# Editing a minibinder against a Bacteroidota recombinase family protein

The target is a recombinase family protein from Bacteroidota.

Target sequence: MKIGYARVSTQDQNLELQIEALMKFGCEEIFKEKKSAVKERPELEKMLMHLRSGDVVVVWKLDRLGRSLKHLIDLVTGFREKNVEFVSLNDSIDTTTIQGRLSF

Starting minibinder: NGWMRPTVALFKLVIRHGKRKLREAQRSARGSSRRIRTIKMALRQLRAGKAFVERNDVPARFIRRYLLYNLALINQ

The predicted pose of the binder on its target:
Amino acid sequence: MKIGYARVSTQDQNLELQIEALMKFGCEEIFKEKKSAVKERPELEKMLMHLRSGDVVVVWKLDRLGRSLKHLIDLVTGFREKNVEFVSLNDSIDTTTIQGRLSF
Amino acid sequence: NGWMRPTVALFKLVIRHGKRKLREAQRSARGSSRRIRTIKMALRQLRAGKAFVERNDVPARFIRRYLLYNLALINQ
């Protein structure tokens, strides 16, 4: 299942662009986090609890994912270990593509 | 493999962070010669590690430990 995660301030245009891109990519469920949750990420934690092997986590940019650089490192390396694939739309990162997996 | 780009991106983010911390240490009255040398050493190690993962498939556990170790040196 493709699961989107978006994180923004309460301004508005960037959030809508992120959600629109995640929906266009085919995310079936999107978790959204606001600036007021600076210390805590309850929506990210809910998303992580739902993850299963074979799921695809989709974000707008890599640095939108974690609370801190340490957290981001733990999350992304953890996805690889759990067979959860990862896509960052604005960084052109996709572990599911032909370029990322197999040659024809 | 498809994990080279995400792995390289993590290295780039830690390097960017380290460069910012280095500039802060160089401008700060609290910046010491030892702290500056430590950050520079961490940056050299990160650049070498990035180059290595660009050419080699490396297990995620090793990537995690390497990045976190150097991040800790930068953040001391």
């Amino acid at each position: 299942m493709k699961i989107g995660y978006a994180r923004v301030s309460t301004q508005d245009q960037n959030l809508e662009l992120q959600i629109e891109a995640l929906m266009k990519f085919g995310c079936e469920e999107i978790f959204k986090e606001k600036k007021s949750a600076v210390k805590e990420r309850p929506e990210l934690e809910k998303m992580l609890m739902h993850l299963r092997s074979g799921d695809v986590v989709v974000v707008w940019k890599l640095d939108r994912l974690g609370r801190s650089l340490k957290h981001l490192i733990d999350l992304v390396t953890g996805f690889r270990e759990k067979n959860v694939e990862f896509v960052s739309l604005n960084d052109s990162i996709d572990t599911t593509t032909i370029q990322g997996r197999l040659s024809f | 493999n498809g994990w080279m780009r995400p792995t390289v991106a993590l290295f780039k983010l830690v390097i960017r962070h380290g460069k910012r911390k280095l500039r802060e240490a160089q401008r700060s009255a609290r910046g010491s010669s030892r702290r500056i040398r430590t950050i520079k050493m961490a940056l050299r190690q990160l650049r070498a590690g990035k180059a290595f993962v660009e050419r080699n498939d490396v297990p995620a556990r090793f990537i995690r430990r390497y990045l976190l170790y150097n991040l800790a040196l930068i953040n001391q």

Every structure and outcome described here is a computed prediction, not a measurement.

## 1. What does L10→M + V14→K do?

Prediction: The variant ranks lower than the starting design, which remains the parent sequence. In the binder's first helix, L10 lies against target L72, I73 and V76, and V14 meets target L69. Neither replacement holds a consistent contact, and the binder docks differently. A charged lysine probably suits this hydrophobic patch poorly, though the flexible methionine may share the blame.

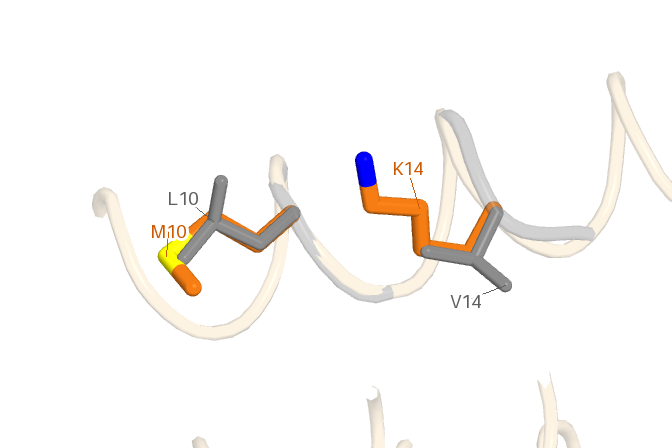
L10→M + V14→K, with the old binder overlaid on the new pose, old side chains in gray and new ones in orange; target residues, blue in other close-ups, are too distant to draw. Here and below, any dashes link polar atoms that lie close in one sampled model; a bond that most other predictions lack is treated as absent in the text.

## 2. How does R64→Y fare?

Prediction: The modelled interface deteriorates sharply, and the edit is dropped. From the binder's third helix, R64 forms salt bridges with target D74 and E81, while touching and hydrogen-bonding to target T77. With tyrosine, the binder cannot be placed reliably. The likely reason is that an uncharged ring cannot replace a long, positive side chain between two acidic residues.

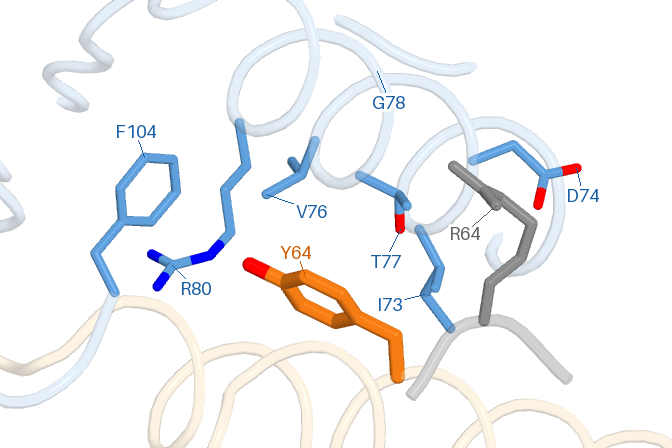
R64→Y, with target residues including D74, T77 and R80.

## 3. What happens with T7→F?

Prediction: The edit is predicted to be beneficial and joins the parent sequence. In the first helix, binder T7 only grazes target R80, whereas phenylalanine rests against both T77 and R80. Its broad ring can cover the nonpolar parts of those side chains. That apparently outweighs the losses elsewhere: binder D57's salt bridge and V58's backbone hydrogen bond to target R80, and binder R64's salt bridge to target D74.

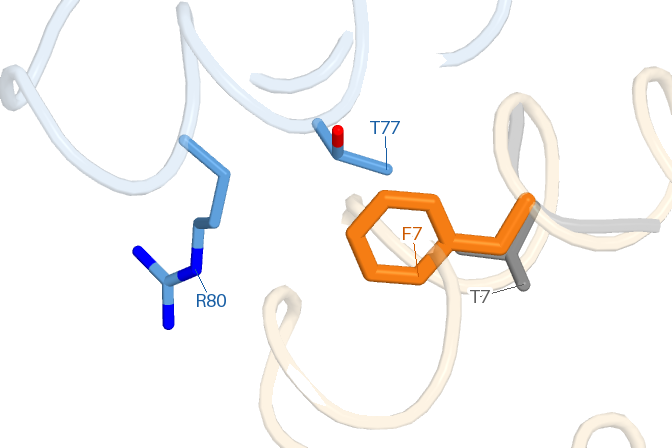
T7→F beside target T77 and R80.

## 4. What comes of F7→I + A60→G?

Prediction: Predicted affinity falls, so the parent sequence keeps F7 and A60. Isoleucine reaches target R80 but not T77. In the third helix, glycine trades alanine's packing against target T77, R80 and E81 for a backbone hydrogen bond to E81.

The binder shifts, restoring the links from its D57 and V58 to target R80. Binder W3 loses target T95, and binder P6 leaves target I93 and T95 for F86. Reduced packing from the smaller side chains is a plausible cause, but their effects cannot be separated.

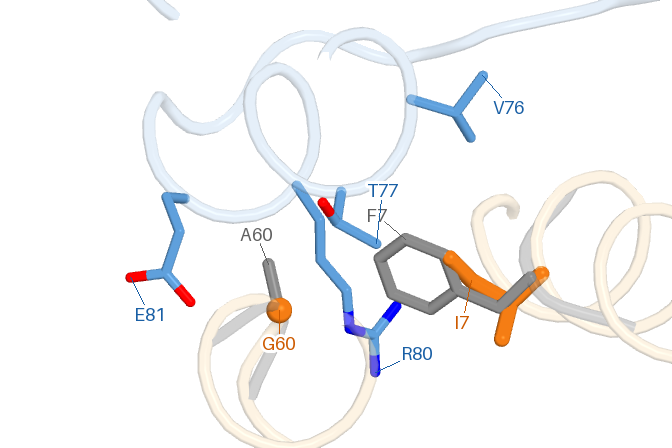
F7→I + A60→G near target V76, T77, R80 and E81, with the old binder overlaid on the new pose.

## 5. What is the effect of L68→A?

Prediction: The edit is predicted to be neutral and is not kept. L68, in the binder's third helix, touches target K70 and I73. Alanine retains only K70, while binder R64 gains a hydrogen bond to target T77. Contact with I73 from this position seems dispensable.

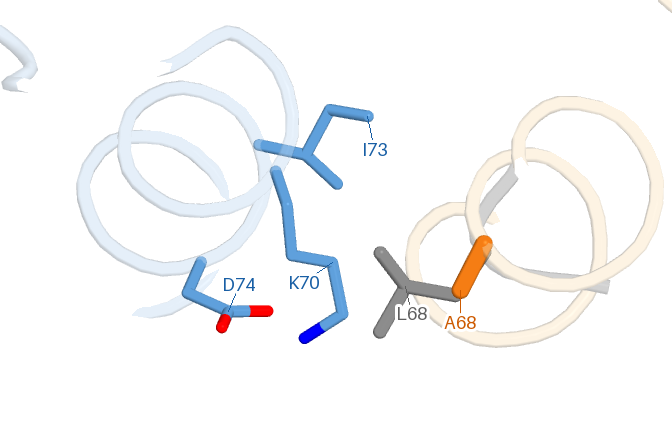
L68→A with target K70, I73 and D74.

## 6. Where does M4→P + P6→V lead?

Prediction: The modelled interface improves, and both edits enter the parent sequence. Both lie early in the first helix, where position 4 makes no lasting target contact before or after. Valine keeps P6's contacts with target I93 and T95 and adds F86. Binder G2 gains backbone-to-backbone hydrogen bonds with target T95 and T97, and binder W3 gains a hydrogen bond to target E85, although binder L10 loses target I73.

Valine may fill this largely nonpolar site better. Moving proline earlier may also help, since it lacks a backbone NH and fits best at the very start of a helix. Neither edit is tested alone.

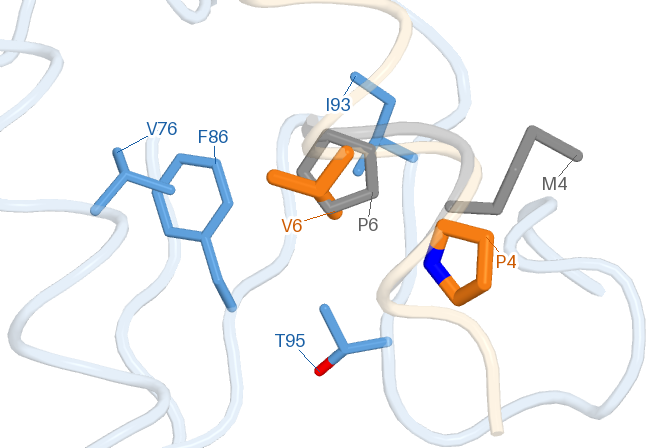
M4→P + P6→V with target V76, F86, I93 and T95.

## 7. What does I63→W do?

Prediction: The variant ranks about level with the parent sequence, which stays as it is. Binder I63, in the third helix, touches target T77, but tryptophan finds no regular partner. Binder V6 loses target I93 and T95, binder F7 loses target T77, and binder R61 gains a backbone hydrogen bond to target E81. The contacts do not explain why these losses cost so little.

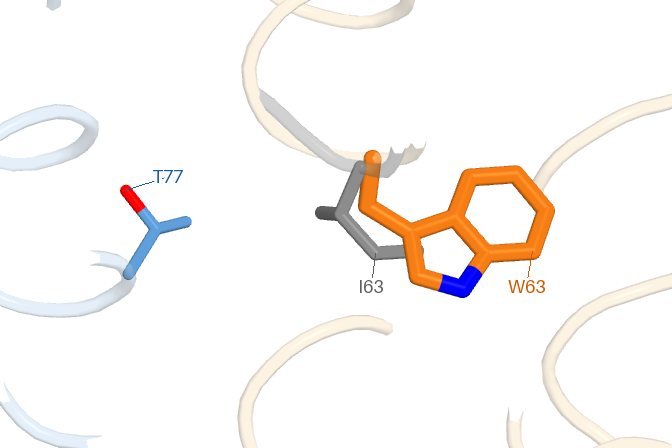
I63→W beside target T77.

## 8. How does L68→F fare?

Prediction: Predicted affinity is essentially unchanged, and L68 stays. Phenylalanine preserves the contacts with target K70 and I73 and extends to D74, while binder L71 loses target L69. As with alanine, changing the size of this side chain seems to matter little.

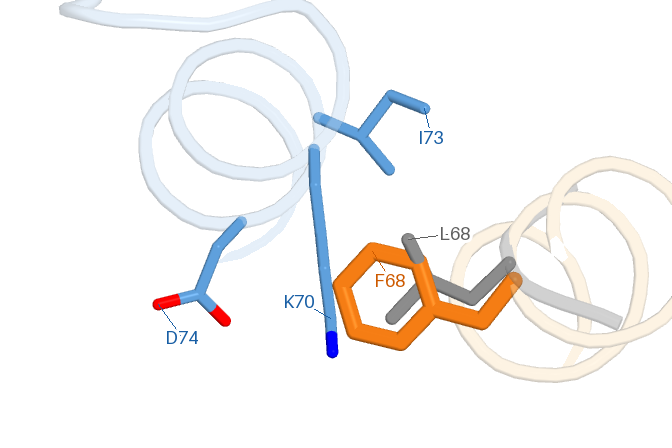
L68→F with target K70, I73 and D74.

## 9. What happens with N1→Q + L10→W?

Prediction: The predicted effect is strongly negative, and both edits are discarded. At the binder's N-terminus, glutamine replaces asparagine's glancing contacts with a hydrogen bond to target E85. Tryptophan keeps L10's packing against target L72 and V76 and adds L62. Nearby, binder W3 gains target V76 and binder V6 gains target G100. Binder R5 leaves target G100 and the like-charged R101 for Q99.

These contacts do not clearly account for so large a drop. The bulky indole may disturb how the first helix sits, but a contribution from Q1 cannot be excluded.

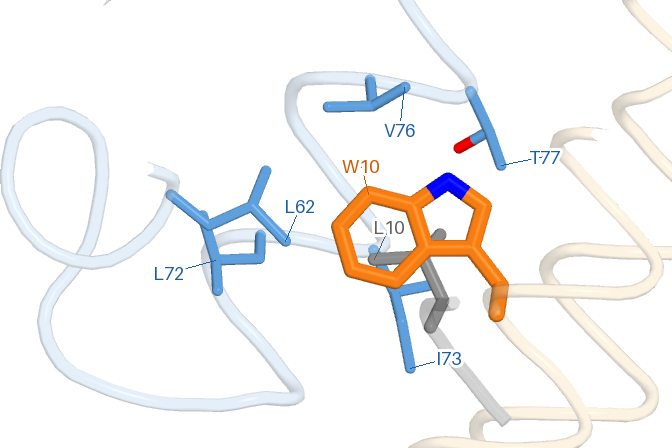
L10→W among target L62, L72, I73, V76 and T77.

## 10. What comes of Q45→R + D57→P?

Prediction: The pair is predicted to be neutral and is not carried forward. Position 45, in the binder's second helix, does not engage the target consistently with either side chain. In the current parent sequence, loop residue D57 again has its salt bridge to target R80. Proline removes it, and binder F7 slips off target T77, suggesting that neither interaction is essential.

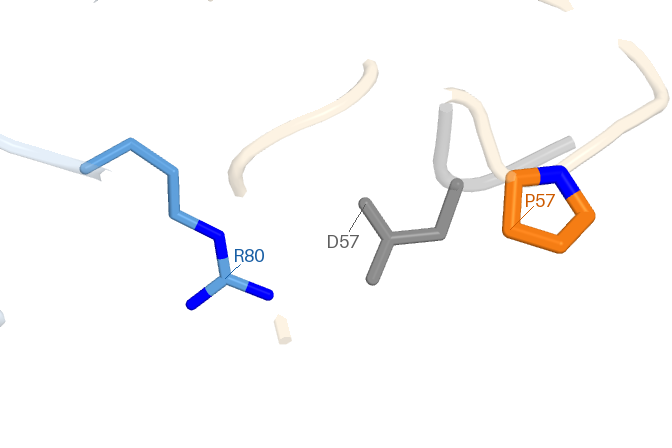
D57→P beside target R80.

## 11. What is the effect of L68→H?

Prediction: The ranking hardly moves, so the parent sequence retains leucine. Histidine still lies against target K70 and I73 and adds a hydrogen bond to D74, while binder R64 picks up target I73. The new bond may only repay the cost of taking two polar groups away from water.

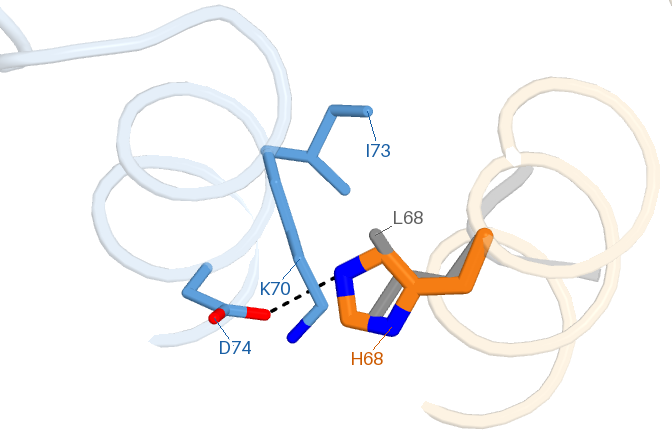
L68→H with target K70, I73 and D74.

## 12. Where does N1→F + W3→T lead?

Prediction: Predicted affinity falls steeply, and neither edit is kept. Binder position 1 only brushes the target in either form. W3, in the first helix, nestles against target F79, R80, E85 and T95 and hydrogen-bonds to E85, whereas threonine keeps only R80. Binder G2 also loses its backbone bonds to target T95 and T97, though binder V6 gains target V76.

Losing the indole, which offers both a broad surface and a hydrogen bond donor, is the likelier cause, although this variant does not isolate it.

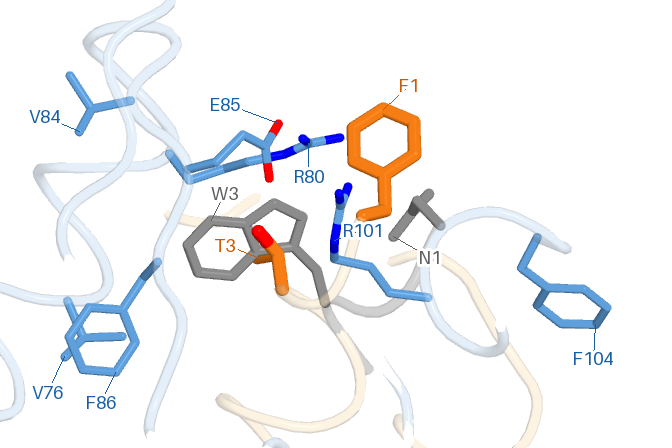
N1→F + W3→T, with target residues including R80, E85, F86 and R101.

## 13. What does D57→P do on its own?

Prediction: The predicted effect is neutral, and D57 stays. Once more the binder's loop gives up its salt bridge to target R80, and binder F7 loses target T77. This suggests that Q45→R was not masking a penalty in variant 10. Salt bridges from flexible loops often contribute little.

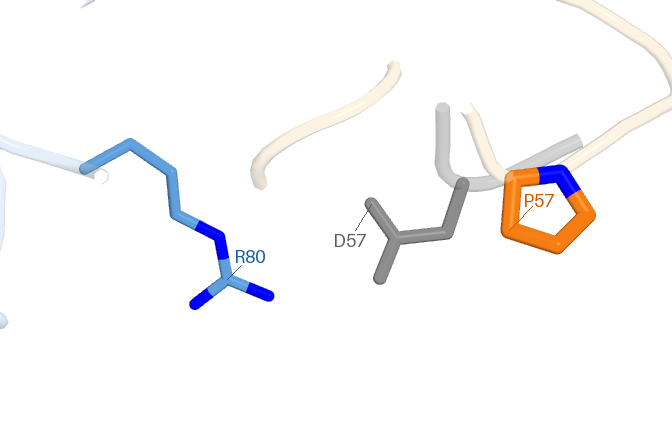
D57→P beside target R80.

## 14. How does F7→Y fare?

Prediction: The modelled interface is about as good as before, and F7 remains. Tyrosine exchanges packing against target T77 and R80 for a hydrogen bond to R80, while binder R5 gains target I93. Either aromatic residue appears to suit this spot, perhaps because the polar contact offsets the lost packing.

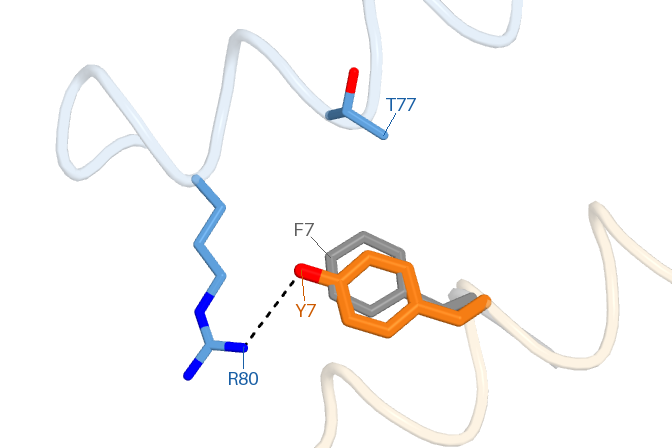
F7→Y beside target T77 and R80.

## 15. What happens with K21→R + Q26→R?

Prediction: The variant ranks alongside the parent sequence and is not adopted. Both positions lie farther along the binder's first helix, and neither holds a target contact before or after. With no partner for the arginines, little change is to be expected.

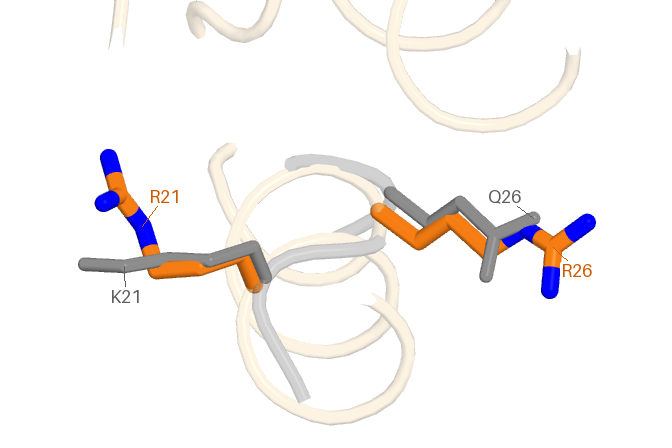
K21→R + Q26→R, with no target residue near enough to draw.

## 16. What comes of A60→Q + R61→Y?

Prediction: Predicted affinity holds steady, and the parent sequence is unchanged. In the third helix, glutamine meets target T77, R80 and E81 just as alanine does. Binder R61 only skims target E81, and tyrosine settles on nothing. Binder W3 stops packing against target E85, and binder F7 against target T77. Position 60 seems to have room for a longer side chain, with no evident reward.

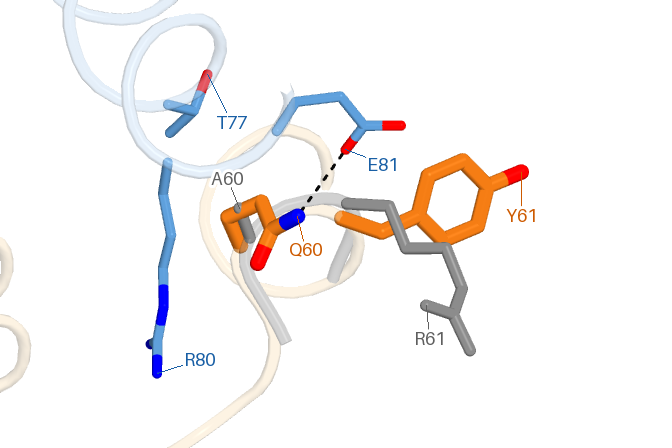
A60→Q + R61→Y with target T77, R80 and E81.

## 17. What is the effect of L13→M?

Prediction: The edit is predicted to be neutral and is left out. Binder L13, in the first helix, touches target L62 and L69, and methionine additionally reaches D63 and L72. The cost of ordering a more flexible side chain may cancel the value of that wider reach.

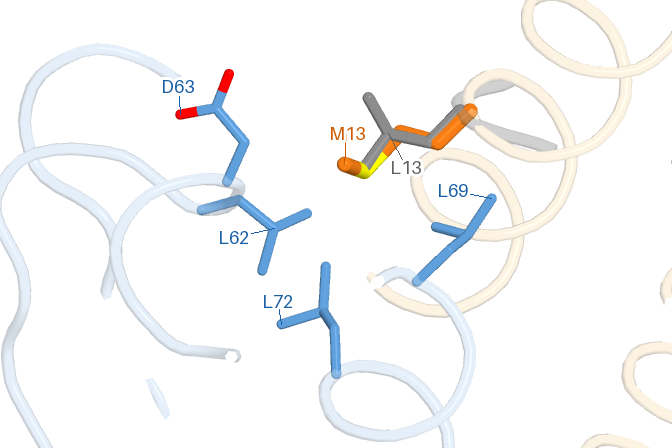
L13→M among target L62, D63, L69 and L72.

## 18. Where does L68→I lead?

Prediction: The variant ranks about the same, so L68 is retained. Isoleucine meets target K70 and I73 as leucine does. With alanine, phenylalanine and histidine also neutral, this binder position appears to make few demands on size or polarity.

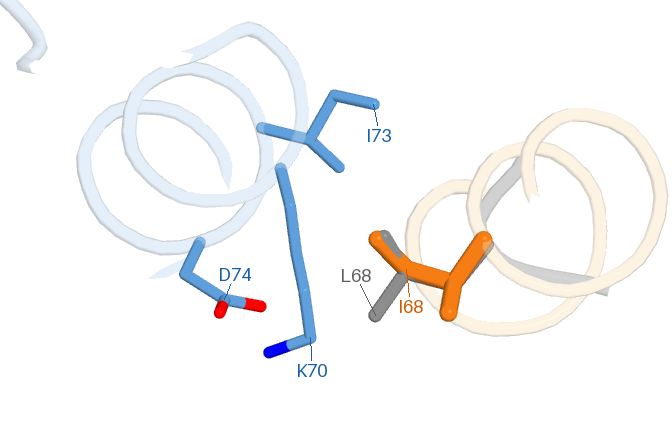
L68→I with target K70, I73 and D74.

## 19. What does L10→I do?

Prediction: The predicted effect is negligible, and the parent sequence keeps L10. Isoleucine holds on to target V76 but not L72. Binder L13 and V14 lose target L69, and binder I63 loses target T77. The thinner contacts do not explain the level result, though a hydrophobic side chain of leucine's size may be enough here.

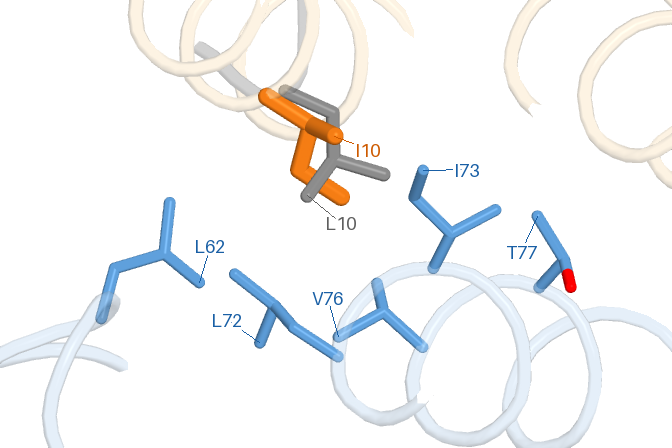
L10→I among target L62, L72, I73, V76 and T77.

## What does this target want from a binder?

The best design is variant 6, which carries M4→P + P6→V + T7→F. It ranks far higher than the start, and its interface is predicted with confidence.

Final sequence: NGWPRVFVALFKLVIRHGKRKLREAQRSARGSSRRIRTIKMALRQLRAGKAFVERNDVPARFIRRYLLYNLALINQ

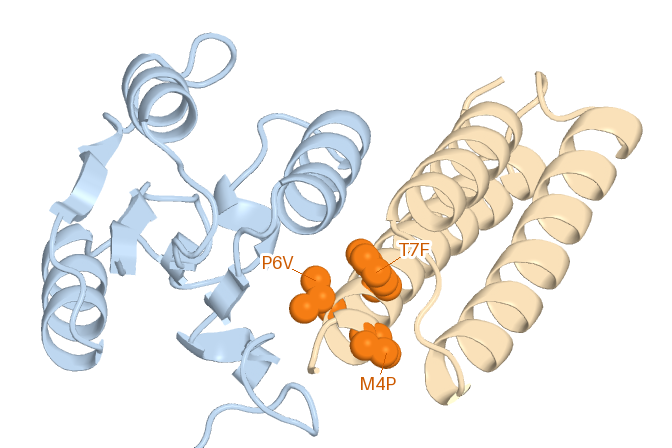
The final complex, with the target in pale blue, the binder in pale orange and side chains that differ from the start as orange spheres.

The predictions favor a closely fitted binder N-terminus. G2 pairs with the backbone of target T95 and T97, and W3 spreads across target F79, R80, E85 and T95. Proline at 4 together with valine at 6 is preferred, the valine facing target F86, I93 and T95. Binder position 7 does best with an aromatic ring beside target R80.

Farther along, they favor medium-sized hydrophobic residues at binder positions 10, 13 and 14, covering target L62, L69, L72 and V76. In the third helix, they favor arginine at 64, bridging target D74 and E81. Binder positions 57, 63 and 68 tolerate the replacements tried, and extra contacts from 13 or 68 bring no predicted gain.

The clearest edit to avoid is R64→Y. With less certainty, because the evidence comes from paired edits, the predictions also disfavor shrinking W3, placing tryptophan at 10, combining methionine at 10 with lysine at 14, and trimming F7 and A60 together.